Designing a nanobody against DNA translocase FtsK

The target is DNA translocase FtsK from uncultured Cohaesibacter sp.: MASAELNSPAEDRQEDMFQPKEEQATPQCPPSDKVLKIAARAAITSERKASTSFVQRRLNIGYNRAASIIEDLEQEGFISPPNHVGKRQILQSENHPT

The starting nanobody, numbered sequentially like the target, is: EVQLVESGGGVVQPGGSLRLSCAASGSIAFIKNQAWYRQAPGKQRELVALILPNGDIRSADSVKGRFTISRVNAKDTVYLQMNSLRPEDTALYYCYMRQKGYGRRDTYWGQGTLVTVSS

A model of the two together, with the target as the first chain:
């Protein structure tokens, strides 16, 4: 009965979220700050939110890491400093025509 | 304690020019960002122009081509040259500087200088 490839016996289908096994079981490093910063840029742009708490929730990371990413993005000019109530504006690089 | 003092505000007719200055009362080590913000009556304080640590500049779309931020010597003085002023530019203009660091007192705001553009 177990010869049906259509239903490879569930030993591979430990449907317990273990599906990322092929890549996951390898010792993949946690996302680096560079990778997280790229993801943060994309999320901030997509949702038009630039707060530390947004990055914390969206990337599922601790506050200090999110704050560090936000600091880097501000230093790079991607987002403004916070105003007097903590709101930040999303900035675009000036003139990248080439 | 370092304080930022703005100057140069005043009353000017549309099409006129003003130059705002901001001086720190002491030295701010490792300045990250320097900026001008403004707040018009009934509105939120918004960024006008920003200098990044590497010297790159960002400006709000509403002032591009008209306002220029600059700085001098050790980053303790920042200017905003405002040309082709419009009534919509009427606001209290605030100097902003941020030093390298984390947490509590790493940002500085000035008290503001009023710019009124009125015919």
């Amino acid at each position: 009965m177990a010869s049906a490839e259509l239903n490879s016996p569930a030993e591979d289908r430990q449907e317990d979220m273990f599906q990322p096994k092929e890549e996951q079981a390898t010792p993949q490093c946690p996302p680096s700050d560079k990778v997280l910063k790229i993801a943060a840029r994309a999320a901030i742009t997509s949702e038009r939110k630039a707060s530390t708490s947004f990055v914390q929730r969206r990337l599922n990371i601790g506050y200090n890491r999110a704050a560090s990413i936000i600091e880097d993005l501000e230093q790079e000019g991607f987002i403004s400093p916070p105003n007097h109530v903590g709101k930040r504006q999303i900035l675009q690089s000036e003139n990248h025509p080439t | 304690e370092v304080q930022l003092v703005e100057s140069g505000g005043g009353v000017v007719q549309p099409g006129g020019s003003l130059r705002l200055s901001c001086a720190a009362s002491g030295s701010i080590a490792f300045i990250k960002n320097q900026a001008w913000y403004r707040q018009a009556p009934g509105k939120q304080r918004e960024l006008v122009a920003l200098i990044l640590p590497n010297g790159d500049i960002r400006s709000a779309d509403s002032v591009k081509g008209r306002f220029t931020i600059s700085r001098v010597n050790a980053k303790d003085t920042v200017y905003l040259q405002m040309n082709s002023l419009r009534p919509e530019d009427t606001a209290l203009y605030y100097c902003y500087m941020r030093q390298k660091g984390y947490g509590r007192r790493d940002t500085y705001w000035g008290q503001g200088t009023l710019v009124t553009v009125s015919s």

All structures and binding effects described here, however plausible, are predictions rather than measurements.

The first design, L50F/G101R, underperforms in silico against the starting nanobody, which is our template until a design beats it. Binder Leu50 in CDR2 rests against target Pro81, while Gly101 in CDR3 has no lasting contact. The mutant complex cannot be modelled reliably. A phenyl ring may crowd the interface, but either mutation could be responsible.

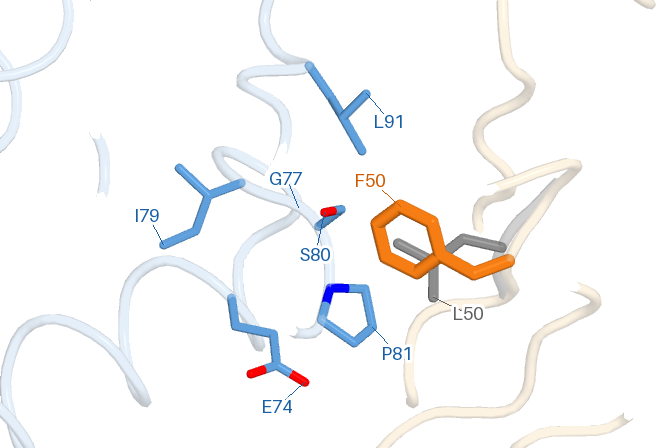
L50F with target Glu74, Gly77, Pro81 and Leu91, showing the old side chain in gray, the new one in orange and target residues in blue. Throughout, dashed lines are the polar contacts of just the one model drawn; the discussion ignores those that don't recur across predictions.

Y96K is predicted to impair binding severely. In the template, Tyr96 of CDR3 lies against target Pro81, and with lysine no dependable binding geometry emerges. Aromatic rings pair well with proline, so a flexible, charged chain is probably a poor substitute.

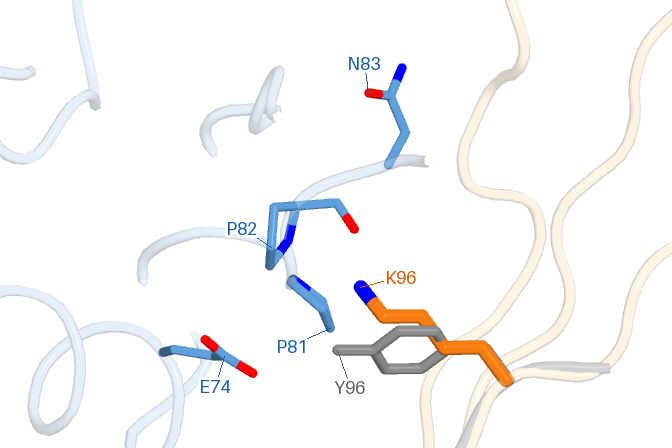
Y96K laid onto the template's pose, with target Glu74, Pro81, Pro82 and Asn83.

With K32Q, predicted binding is essentially unchanged, and the template stays. Lys32 in CDR1 forms a salt bridge with target Glu71, whereas glutamine leans on target Gln75. Binder Arg58 also loses its hydrogen bond to the backbone of target Glu76. The salt bridge from position 32 appears dispensable, perhaps because the new packing compensates.

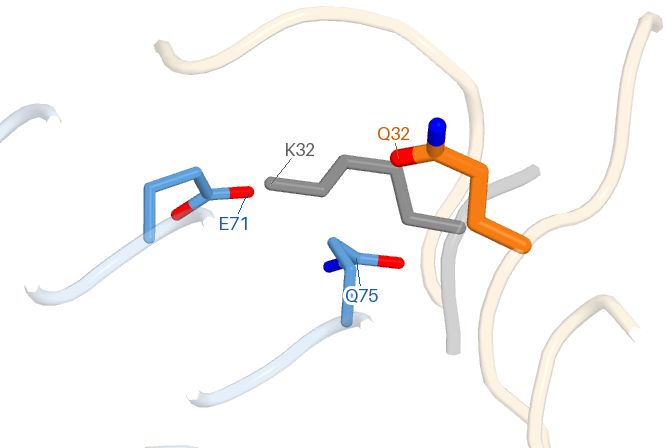
K32Q with target Glu71 and Gln75.

Y96R underperforms the template in silico by a wide margin. The tyrosine that covers target Pro81 is again removed, and the nanobody's placement becomes uncertain. Arginine has a flat end group, yet it fares as lysine does, suggesting that this site prefers an uncharged aromatic ring.

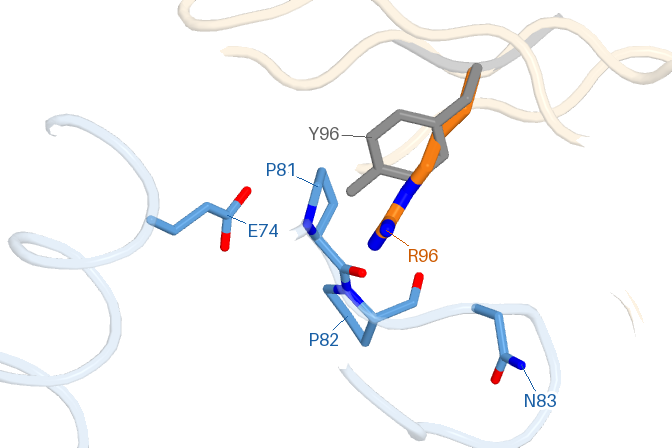
Y96R laid onto the template's pose, beside target Glu74, Pro81, Pro82 and Asn83.

The mutation R98L is predicted to impair binding. Arg98 in CDR3 forms salt bridges with target Glu71 and Glu74, both on a helix, although it also sits near the like charge of target Arg88. The leucine design yields no trustworthy complex. Losing the attraction to the glutamates probably costs more than any relief from repulsion returns.

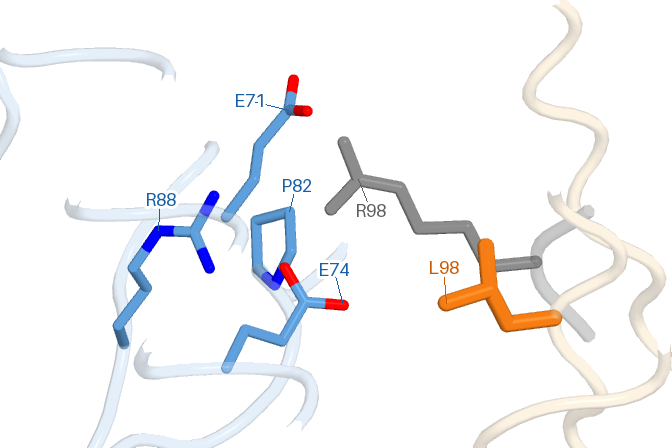
R98L with target Glu71, Glu74, Pro82 and Arg88.

R104I performs about as well as the template in silico and is not adopted. Neither arginine nor isoleucine at this CDR3 position keeps in contact with the target, which may be why such a large change in chemistry matters so little.

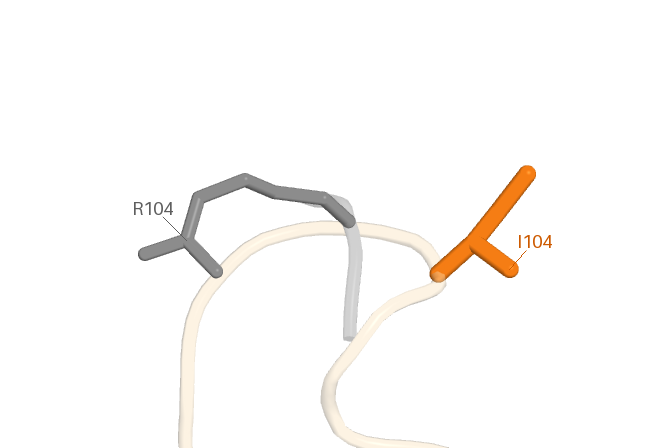
R104I, with no target residue close enough to draw.

For R58D, the prediction is greatly impaired binding. Arg58 in CDR2 hydrogen-bonds to the backbone of target Glu76 and Gly77 and lies along target Leu91. The mutant has no reliable modelled position, but chemistry offers a likely reason: aspartate is short, cannot donate hydrogen bonds to backbone carbonyls through its side chain, and brings negative charge toward an acidic surface.

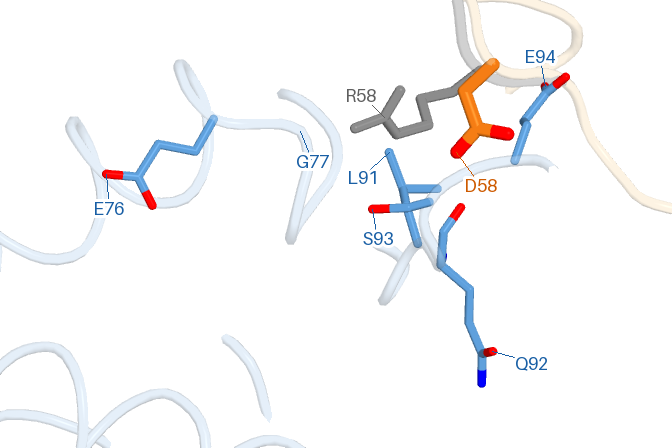
R58D laid onto the template's pose, with target Glu76, Gly77, Leu91 and Glu94.

At the same position, R58P underperforms in silico. Proline offers neither the reach nor the donors with which arginine engages the target backbone, and it constrains the binder's own chain. Its contacts cannot be assigned, but since proline is neutral, added negative charge is unlikely to be the only hazard here.

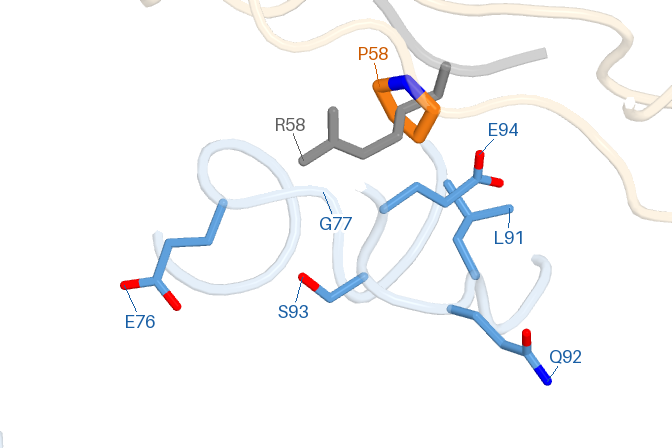
R58P with target Glu76, Gly77, Leu91 and Gln92.

R58K/G101A is predicted to impair binding. Lysine preserves the charge at binder position 58, and Gly101 has no stable contact to lose, yet the complex is poorly defined. The substitutions at 58 together suggest that arginine's broad, hydrogen-bonding guanidinium group matters beyond its charge. Alanine might also disturb CDR3, however, so this design does not isolate the cause.

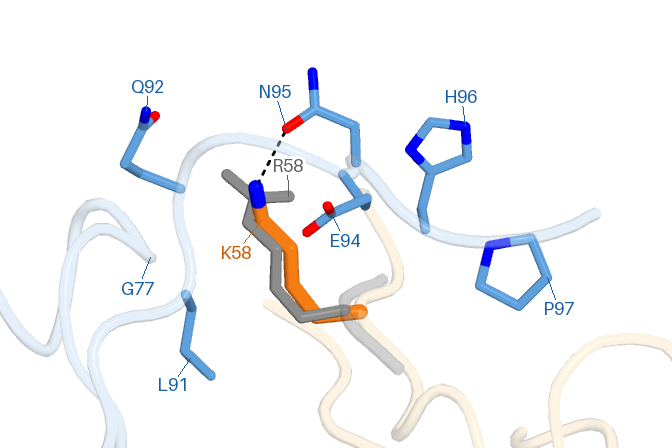
R58K with target Gly77, Leu91, Gln92 and Glu94.

L52H heavily underperforms in silico. Leu52 in CDR2 fits against target Glu76 and Gly77, where the helix gives way to a loop. No convincing arrangement is found with histidine, whose rigid, polar ring may fit this turn less well than an aliphatic side chain.

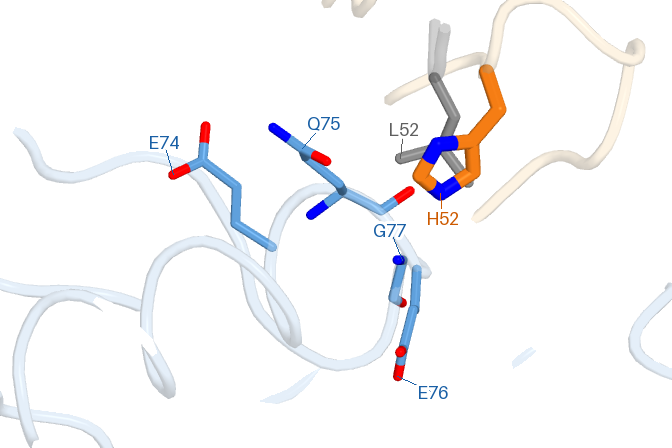
L52H with target Glu74, Gln75, Glu76 and Gly77.

N33L is predicted to improve binding and becomes the template. Asn33 in CDR1 hydrogen-bonds to target Glu74 and touches both that residue and Pro81. Leucine gives up the hydrogen bond but keeps the packing, and its nonpolar surface plausibly suits the proline ring better. Neighbouring contacts shift too. Binder Lys32 gains a backbone hydrogen bond to target Gln75, binder Leu50 trades target Pro81 for Leu91, and binder Leu52 leaves target Glu76 and Gly77. The benefit may therefore be spread over several positions.

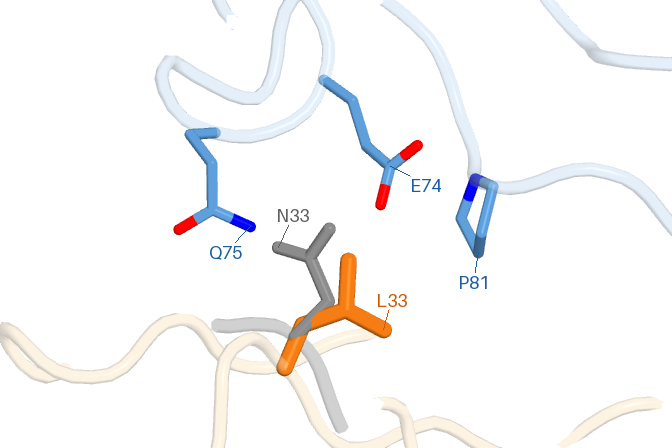
N33L with target Glu74, Gln75 and Pro81.

Against this template, L52S/R58Y underperforms sharply in silico. Binder Leu52 now contacts target Gln75, while binder Arg58 retains its hydrogen bonds and lies across target Gly77, Leu91 and Gln92. The double mutant cannot be placed with confidence. Serine removes nonpolar bulk and tyrosine cannot reproduce arginine's bonding pattern, so either or both may explain the loss.

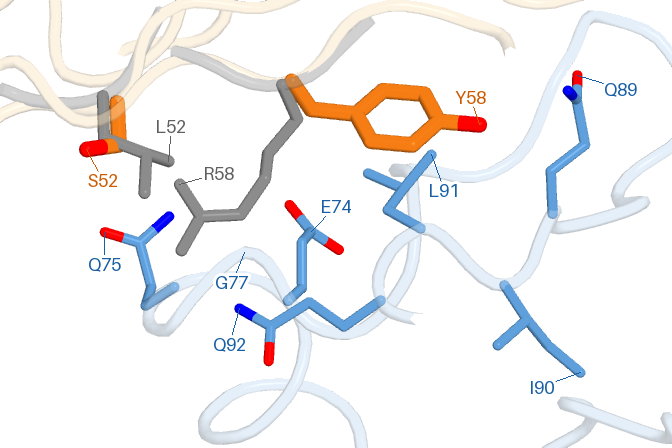
L52S/R58Y laid onto the template's pose, with target Gln75, Gly77, Leu91 and Gln92.

K32R/L33V leaves predicted binding about where it was, and neither mutation is kept. Binder Arg32 preserves the backbone hydrogen bond to target Gln75 and forms salt bridges with Glu74 as well as Glu71. The smaller Val33 still meets target Pro81 but no longer Glu74. Elsewhere, binder Tyr96 gains a hydrogen bond to the backbone of target Pro82, while binder positions 32 and 52 stop packing against Gln75. Gains and losses may simply cancel.

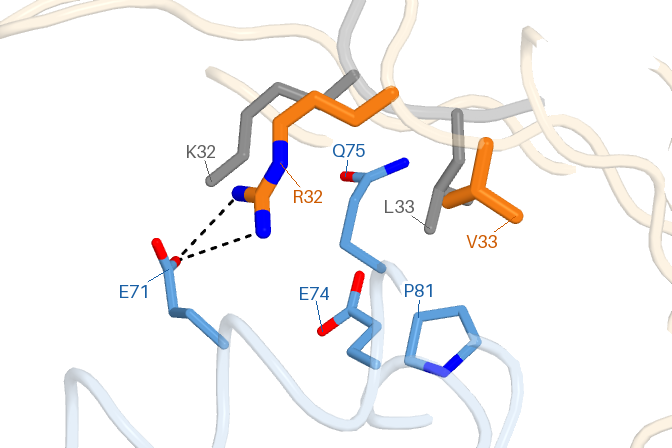
K32R/L33V with target Glu71, Glu74, Gln75 and Pro81.

K32L/T107R outperforms the template in silico, and both mutations join N33L in a new template. Binder Leu32 loses the salt bridge to target Glu71 but keeps its packing and backbone hydrogen bond with Gln75. In CDR3, Thr107 has no persistent contact, whereas Arg107 forms a salt bridge with target Glu74 and rests on Pro82, despite the nearby target Arg88.

Binder Arg98 is now clear of that like charge, and neither it nor Leu33 packs against Glu74 any longer. Binder Arg58 and Lys64 gain contacts with target Ser93 and Glu94, respectively. The new arginine is an appealing explanation, but neither mutation is tested alone, so the credit belongs to the pair.

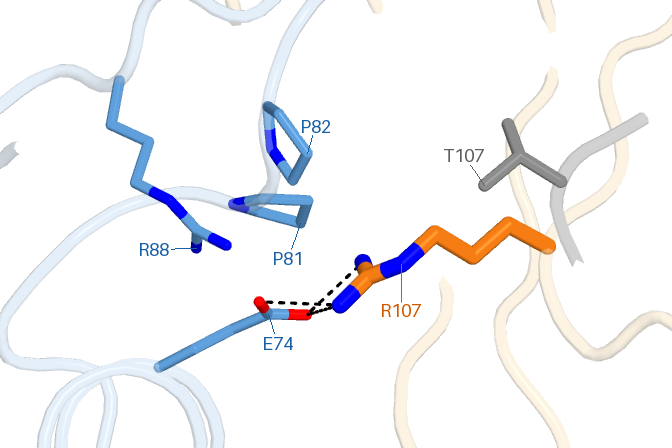
T107R with target Glu74, Pro81, Pro82 and Arg88.

G55I is predicted to impair binding greatly. Neither residue at this CDR2 position steadily touches the target, and the only other change is that binder Arg98 again packs against target Glu74. The contacts do not explain the result. One possibility is that the loop needs a backbone conformation open to glycine but unfavorable for branched isoleucine.

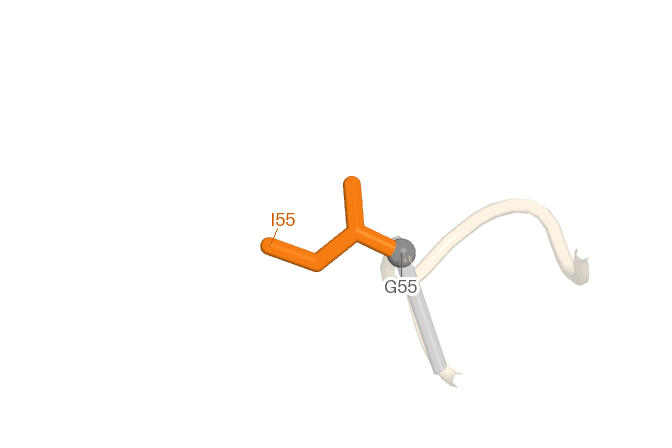
G55I with the template binder laid onto the new pose and no target residue near enough to draw.

R98K roughly matches the template in silico, so arginine stays. Lysine maintains the salt bridges to target Glu71 and Glu74 and adds a hydrogen bond to Gln75, while binder Arg107 gains a salt bridge to Glu71. Set beside R98L on the earlier template, this suggests that position 98 chiefly needs a positive charge on a long side chain.

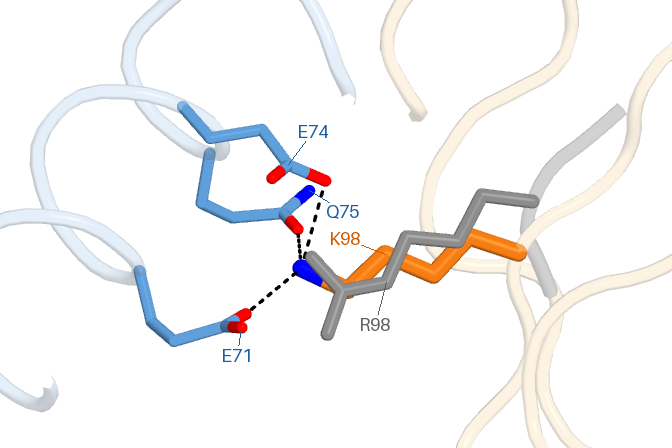
R98K with target Glu71, Glu74 and Gln75.

L50Q/R58G underperforms by a large margin in silico. Binder Gln50 contacts target Leu91, as leucine does. Gly58, however, only grazes target Gln92, giving up arginine's hydrogen bonds to the Glu76 and Gly77 backbone and its packing across Gly77, Leu91, Gln92 and Ser93. That loss fits the other results at position 58, although a cost from polar Gln50 cannot be excluded.

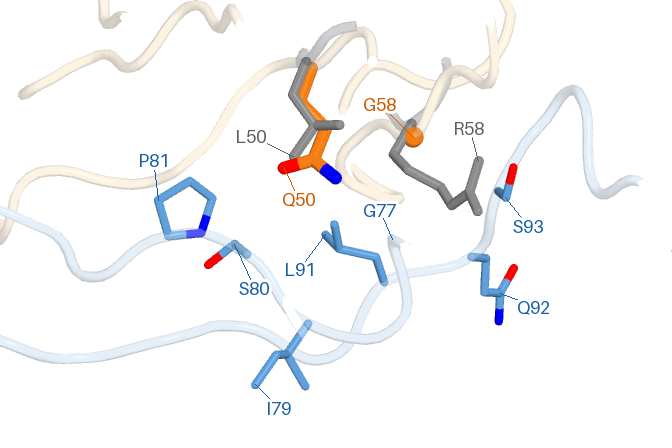
L50Q/R58G with target Gly77, Pro81, Leu91, Gln92 and Ser93.

The best design overall is K32L/N33L/T107R, which has a confidently modelled interface and far outperforms the starting nanobody in silico: EVQLVESGGGVVQPGGSLRLSCAASGSIAFILLQAWYRQAPGKQRELVALILPNGDIRSADSVKGRFTISRVNAKDTVYLQMNSLRPEDTALYYCYMRQKGYGRRDRYWGQGTLVTVSS

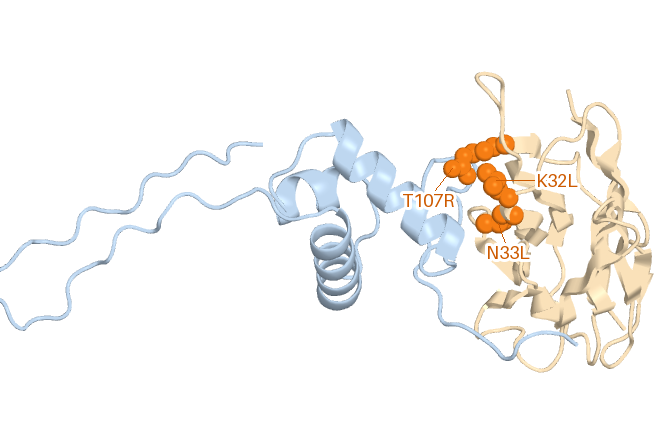
The final complex, with the target in pale blue, the binder in pale orange and the K32L/N33L/T107R side chains as orange spheres.

The predictions favor a binder that meets target Glu71 and Glu74 with positive charge from CDR3: arginine or lysine at 98, and arginine at 107 as tested alongside Leu32. Binder position 32 itself seems tolerant and need not be charged. Over target Pro81, they favor aromatic Tyr96 and a nonpolar residue such as leucine at 33. In CDR2, they favor Arg58 reaching the target backbone at Glu76 and Gly77, with leucines retained at 50 and 52 and glycine at 55.

The modelled interface also uses binder residues whose preferences remain untested. Framework Tyr37, Arg45 and Trp109 meet the target loop from Pro81 to His84, Leu47 engages target Ser80, Gln89 and Leu91, and Ile57, Ser59 and Lys64 contact target Glu94.

The predictions argue against replacing binder Arg58, putting a positive charge at 96, removing the charge at 98, or placing histidine at 52. They also disfavor a bulky, branched residue at 55, even though that position has no steady contact with the target.